# Mutational analysis of a minibinder against a clostridial DNA polymerase beta domain protein region

The target is the DNA polymerase beta domain protein region from Clostridia.

Target sequence: MSDIKLENYQDIINKVVEELKGLYGDKLRKIVLYGSYAKGTQNEESDIDIAVLVDEDEQVLKDYENKLDEIISEIGYRSFKLISIVDISYQRYMQYKEILPYYKNIENEGIVLYE

Starting minibinder sequence: DDDDDDNVDDNDPSEEGKRKRVRRAVRRLRAARRRLIRYYKAAGGSDQNEKMEAFLVRVARNRLRMFEAKFGPSKRAEELVAKVLEEARILLNQ

Folding the sequences together gives this model.
């Protein structure tokens, strides 16, 4: 049995999307790539920035923190690639996406990976 | 004391609320550090400790940045993150 390497960017993205779908189930509304990888300005040291829009109240999102961190760690330890994932309440995102600078950036430059 | 972290209110403006948010963030970072080092060692890692240390610095700085973007600058968070990183060398060499 050979190890599957996640050094390929597309393989990393595919694995992240698969894991997030498993974690949030039917509460998952959208996964968005943003930051340098979405803009095409990335280099080898760039983080992969991902926003996950989840149909949950903000306080409930805290219950997912440990498993979300496990996903990040599992993908990152072999390749030393930082994957920065922020889960966001879907309702809060929709309410503030034209107001809060962070959400505006996701909305304006993001590439939808899953919806 | 783990129960304190479960009841963190991100909107609590009191000094106690601020301390609880920092404590939760640092505990989460410590857990991530322990997990990453464990996975790295289980995969046979020992000759790339310098790269793993550099990676842990990036993880810690990213988490501090996200924390401060949401809640504002925190000297306490900065100090505790630095301690988490100092401990990493010891853990990697065990």
């Amino acid at each position: 049995m050979s190890d599957i390497k996640l050094e390929n960017y597309q393989d990393i993205i595919n694995k992240v999307v698969e894991e997030l779908k498993g974690l949030y189930g039917d509460k998952l509304r959208k996964i968005v790539l943003y930051g340098s990888y979405a803009k095409g300005t990335q280099n080898e040291e760039s983080d992969i920035d991902i926003a996950v829009l989840v149909d949950e109240d903000e306080q409930v999102l805290k219950d997912y923190e440990n498993k979300l961190d496990e996903i990040i760690s599992e993908i990152g330890y072999r390749s030393f690639k930082l994957i920065s994932i922020v889960d966001i309440s879907y309702q809060r995102y929709m309410q503030y996406k034209e107001i809060l600078p962070y959400y505006k950036n996701i909305e304006n430059e993001g590439i939808v990976l899953y919806e | 004391d783990d129960d304190d972290d479960d009841n963190v209110d991100d909107n609590d403006p009191s000094e106690e609320g601020k301390r609880k948010r920092v404590r939760r963030a640092v505990r989460r970072l410590r857990a991530a550090r322990r997990r990453l080092i464990r996975y790295y060692k289980a995969a046979g890692g020992s000759d790339q400790n310098e790269k793993m240390e550099a990676f842990l610095v990036r993880v810690a700085r990213n988490r501090l940045r996200m924390f401060e973007a949401k809640f504002g600058p925190s000297k306490r968070a900065e100090e505790l993150v630095a301690k988490v990183l100092e401990e990493a060398r010891i853990l990697l060499n065990q």

All structures and outcomes here are computed predictions, and none has been tested experimentally.

## V8Q+A69R

The first step, V8Q+A69R, is computed to be favorable and becomes the baseline. In the binder's opening loop, Gln8 loses the backbone hydrogen bond that Val8 makes to target Lys62. On helix 2, Arg69 reaches target Tyr102, which the short alanine does not. This added packing may explain the gain, although neither mutation is isolated.

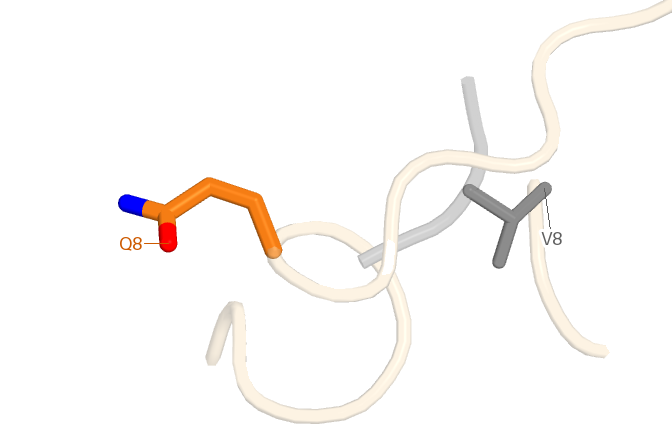
V8Q, with the old binder laid onto the new pose and no target residue near enough to draw; close-ups show old side chains in gray, new ones in orange and target residues in blue. Throughout, dashed lines are the polar contacts of just the one model drawn; a bond that most other predictions lack is treated as absent in the text.

## A43F+F55K

A43F+F55K is computed to be strongly unfavorable and is discarded. The variant has no reliable pose, so only the old contacts can be interpreted. Binder Phe55, on helix 2, rests against target Gly76, Phe80, Lys81 and Leu82, a largely nonpolar patch that probably suits lysine poorly. Phenylalanine could also crowd helix 1, where Ala43 grazes target Tyr77 and Arg78.

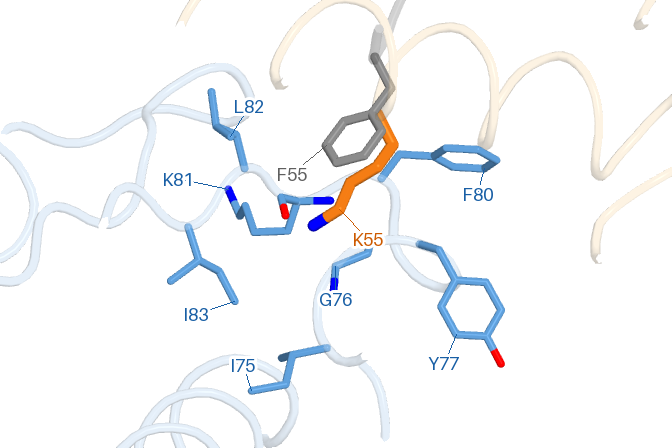
F55K laid onto the earlier pose, with target Gly76, Phe80, Lys81 and Leu82.

## D3E+R24H

The computed effect of D3E+R24H is favorable, and both mutations enter the baseline. On binder helix 1, His24 hydrogen-bonds to target Glu65 where Arg24 forms a salt bridge. Loop position 3 has no lasting contact with either side chain. These contacts do not readily explain the improvement.

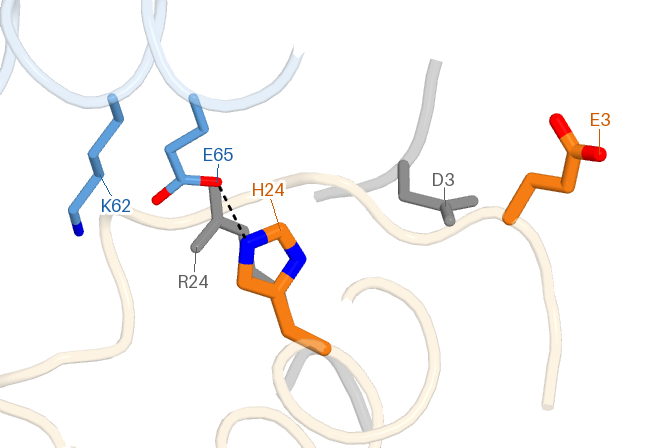
R24H and D3E, with target Lys62 and Glu65.

## Q8E+D10E

Q8E+D10E is computed to be neutral and is not retained. In the binder loop, Glu10 preserves the salt bridge of Asp10 to target Lys62 and adds some packing, while position 8 remains peripheral. Either acid appears able to pair with this lysine.

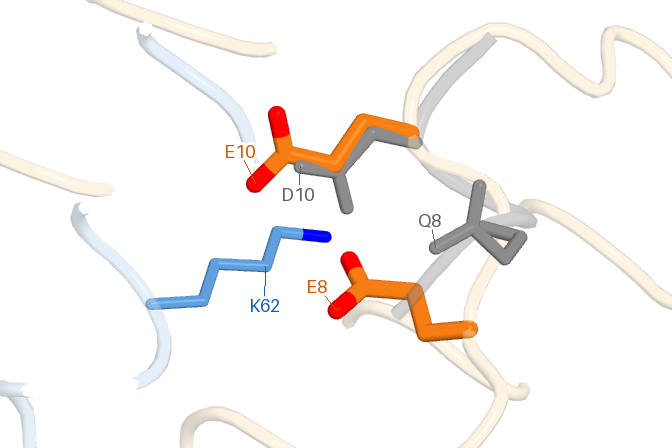
Q8E and D10E near target Lys62, with the old binder laid onto the new pose.

## M52E+R63L

With M52E+R63L, the computed outcome is highly unfavorable, and the baseline stands. No dependable pose emerges. Both mutations reverse the chemistry of a contact on binder helix 2: a charge replaces Met52 against target Phe80, and a hydrocarbon replaces Arg63, which forms a salt bridge with target Asp69. Either mismatch could be responsible.

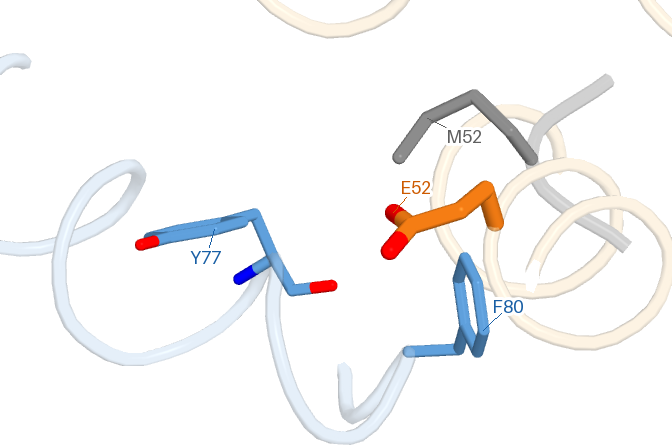
M52E laid onto the earlier pose, with target Tyr77 and Phe80.

## N7K+R69V

N7K+R69V makes little computed difference and is set aside. Binder Val69 still packs against target Tyr102, suggesting that this contact needs no positive charge. Lys7 in the binder loop gains a salt bridge to target Asp63, and binder Met66 meets target Val86, without net benefit.

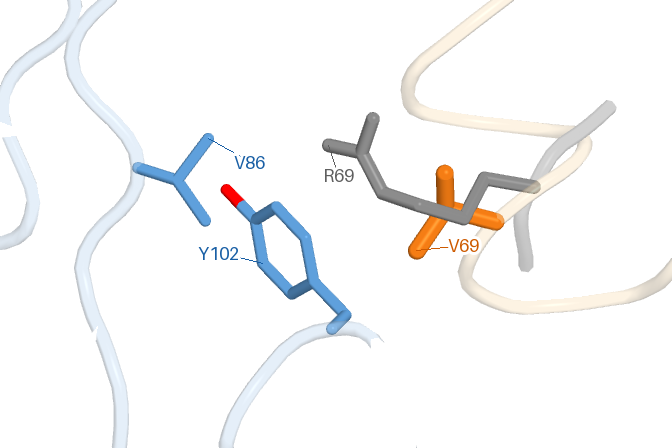
R69V, with target Val86 and Tyr102.

## R33L+Y39K

The step R33L+Y39K is computed to be favorable and is carried forward. On binder helix 1, Lys39 keeps the tyrosine's packing against target Ser73 and Tyr77, while its amino group forms a salt bridge with target Glu74. Binder Arg28, Tyr40 and Ala43 gain packing against target Asp69, Phe80 and Tyr77, respectively. Position 33 has no persistent target contact before or after, but leucine might act through the binder's own fold, so the credit cannot be assigned.

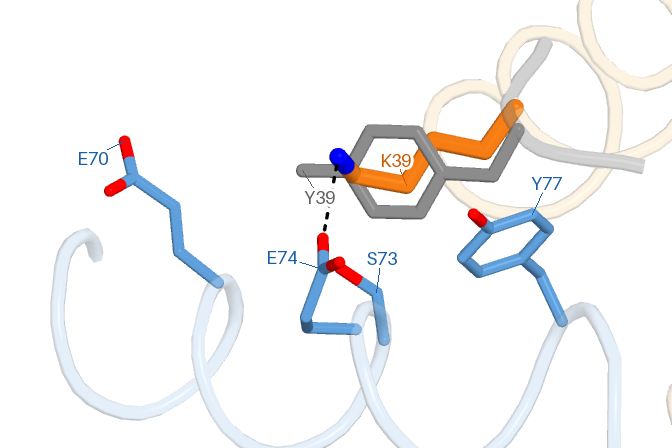
Y39K, with target Glu70, Ser73, Glu74 and Tyr77.

## K39Y+E53R

For K39Y+E53R, the computed result is essentially unchanged, as is the baseline. Binder Tyr39 packs against target Glu74 in place of the salt bridge, and binder Tyr40 loses target Phe80. Position 53, on helix 2, stays outside the interface. The salt bridge therefore seems dispensable.

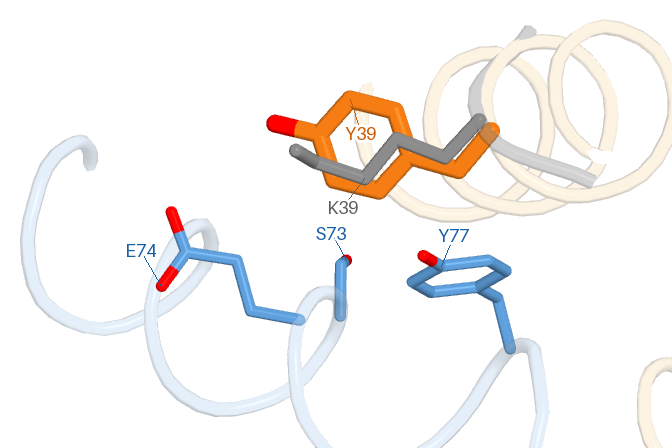
K39Y, with target Ser73, Glu74 and Tyr77.

## R35Y+Q48D

R35Y+Q48D is dropped, being computed to be markedly unfavorable. On binder helix 1, Tyr35 keeps target Ser73 and hydrogen-bonds to target Glu74, but loses the arginine's packing against Glu70. Binder Lys39 also leaves Ser73. In the loop between the binder helices, Asp48 lacks the contact of Gln48 with target Phe80. Beyond these losses, both mutations make the binder more negative, which plausibly suits this acidic target poorly.

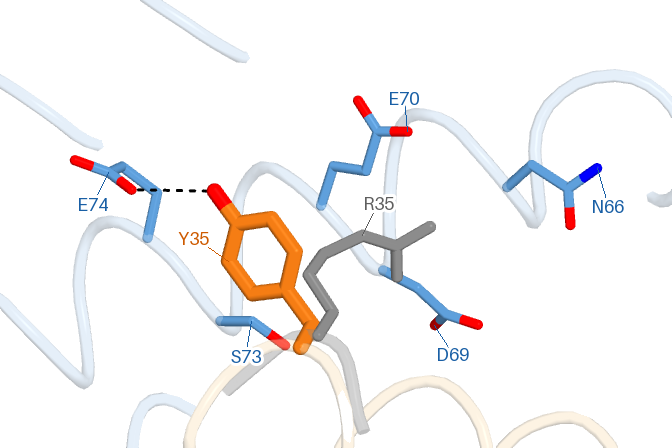
R35Y, with target Asp69, Glu70, Ser73 and Glu74.

## R28T+R69Y

R28T+R69Y is computed to be unfavorable and is not adopted. Arg28, on binder helix 1, packs against and forms salt bridges with target Glu65 and Asp69, whereas the short, neutral threonine scarcely reaches them. Binder Tyr69 retains target Tyr102, now also contacted by binder Met66, so the loss of Arg28 is the likelier cause.

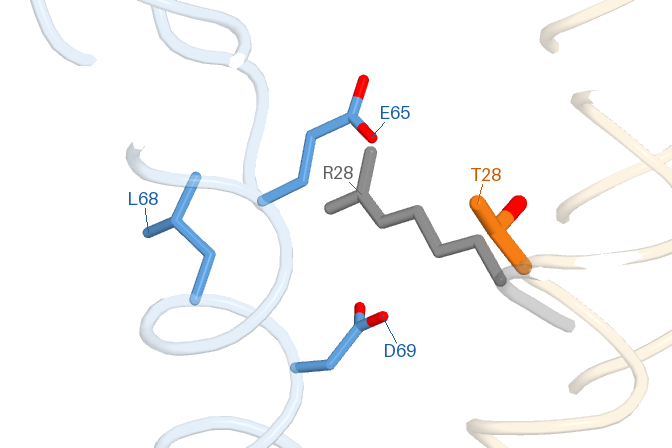
R28T, with target Glu65, Leu68 and Asp69.

## Q8V+K39Y

Computed to be neither favorable nor unfavorable, Q8V+K39Y leaves the baseline in place. Binder Val8 only brushes target Gln59 and Lys62. Tyr39 again replaces the salt bridge to target Glu74 with packing, and binder Tyr40 and Ala43 lose their packing on the target at no evident cost.

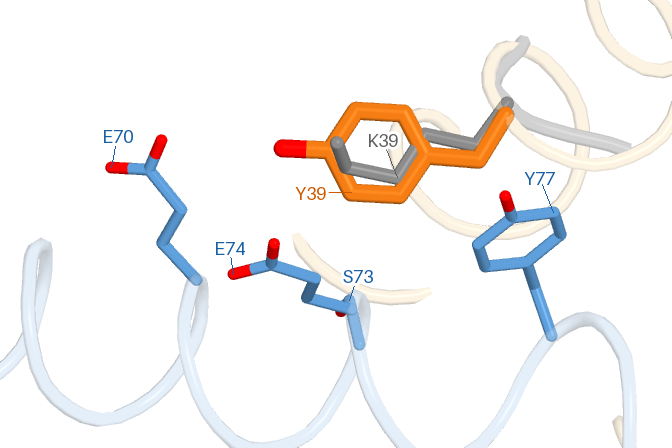
K39Y beside target Glu70, Ser73, Glu74 and Tyr77.

## A32P+R35H

A large unfavorable change is computed for A32P+R35H, which is discarded. Binder Pro32 packs against target Asp69 more than alanine does, but proline lacks an amide hydrogen and probably distorts helix 1. His35 keeps target Ser73 and loses Glu70, as Tyr35 does. Elsewhere, binder Lys39 shifts its packing from Ser73 to Glu74, binder Lys70 loses its salt bridge to target Glu58, and binder Arg58 approaches the like-charged target Lys81. The two mutations' effects cannot be separated.

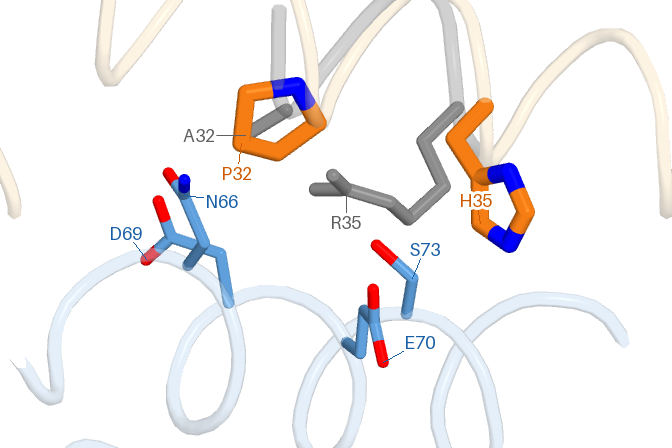
R35H and A32P, with target Asn66, Asp69, Glu70 and Ser73.

## K39Y+K70R

K39Y+K70R has no appreciable computed effect and is not kept. On binder helix 2, Arg70 maintains the lysine's salt bridge with target Glu58, so either base seems adequate. Binder Tyr39 again packs along the target helix, while its neighbor Tyr40 loses target Phe80.

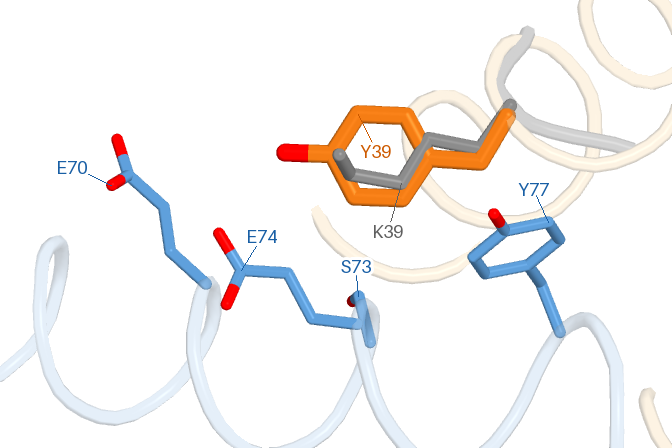
K39Y against target Glu70, Ser73, Glu74 and Tyr77.

## K39L+N62Q

The pair K39L+N62Q is computed to be about neutral, so the baseline holds. Binder Leu39 packs against target Ser73, Glu74 and Tyr77, suggesting that this position needs neither charge nor a ring. On binder helix 2, Gln62 keeps target Leu82, packs against Ser84 instead of hydrogen-bonding to it, and forms hydrogen bonds to target Asp47 and the Ile83 backbone. Binder Val59 gains contact with Leu82, but binder Tyr40 and Lys70 lose their partners, perhaps offsetting the gains.

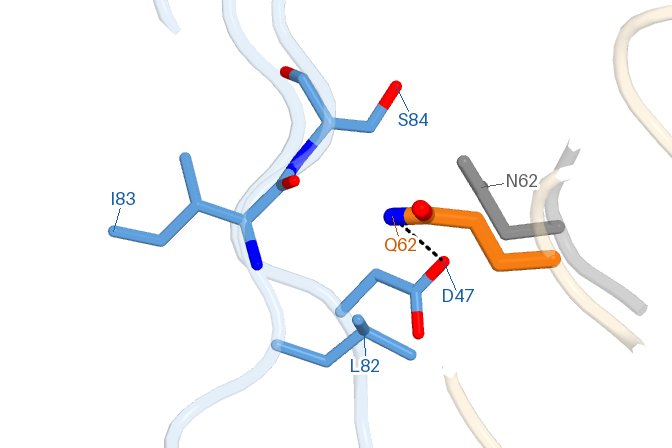
N62Q, with target Asp47, Leu82, Ile83 and Ser84.

## Q48Y+R63K

Q48Y+R63K is computed to be unfavorable and is left out. In the binder's connecting loop, Tyr48 fails to keep the glutamine's contact with target Phe80, as Asp48 does earlier. Binder Lys63 preserves the salt bridge to target Asp69. This points toward position 48, although lysine may be an imperfect substitute for arginine.

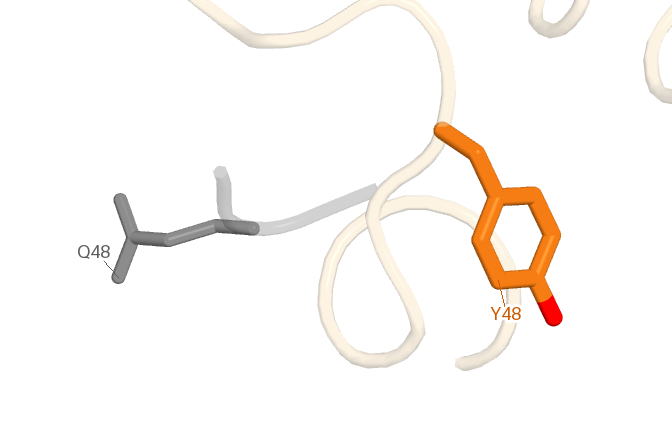
Q48Y, with the old binder laid onto the new pose and no target residue close enough to draw.

## Q8V+H24R

The computed outcome of Q8V+H24R is level with the baseline, which is retained. Binder Arg24 regains its salt bridge to target Glu65 and packs against target Lys62, but the adjacent positive charges may cancel the benefit. Binder Val8 remains marginal, and binder Met66 gains target Val86. Histidine thus shows no clear advantage at position 24.

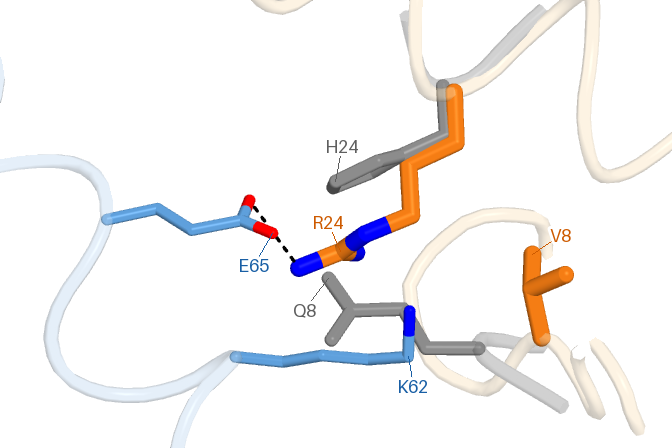
H24R and Q8V, with target Lys62 and Glu65.

## The final design

The best design carries D3E+V8Q+R24H+R33L+Y39K+A69R. It is computed to be far more favorable than the starting design, with a confidently predicted interface.

Final sequence: DDEDDDNQDDNDPSEEGKRKRVRHAVRRLRAALRRLIRKYKAAGGSDQNEKMEAFLVRVARNRLRMFERKFGPSKRAEELVAKVLEEARILLNQ

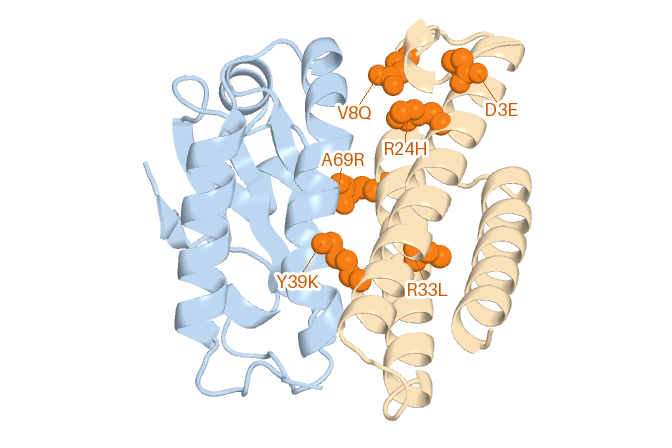
The final complex, with the target in pale blue, the binder in pale orange and the mutated side chains as orange spheres.

## What the target wants from a binder

The predictions favor a nonpolar center bordered by basic side chains. Because every step pairs mutations, individual assignments remain inferences. Binder Leu36, Met52 and Phe55 cover the target patch formed by Gly76, Tyr77, Phe80 and Leu82, with Gln48 at its edge. Binder Arg28, Arg35 and Arg63 supply long, positive side chains along the acidic target helix bearing Glu65, Asp69 and Glu70. Binder Arg58 and Arg65, never varied, pair with target Asp47.

Other binder positions appear more permissive. Position 39 accepts lysine, tyrosine or leucine, and position 69 reaches target Tyr102 with arginine or valine. Position 10 takes either acid, position 70 lysine or arginine, position 62 asparagine or glutamine, and position 24 histidine or arginine.

The predictions argue against charge at binder positions 52 and 55, losing the arginines at 28, 35 or 63, replacing Gln48 with aspartate or tyrosine, and possibly bulk at 43 or proline within helix 1.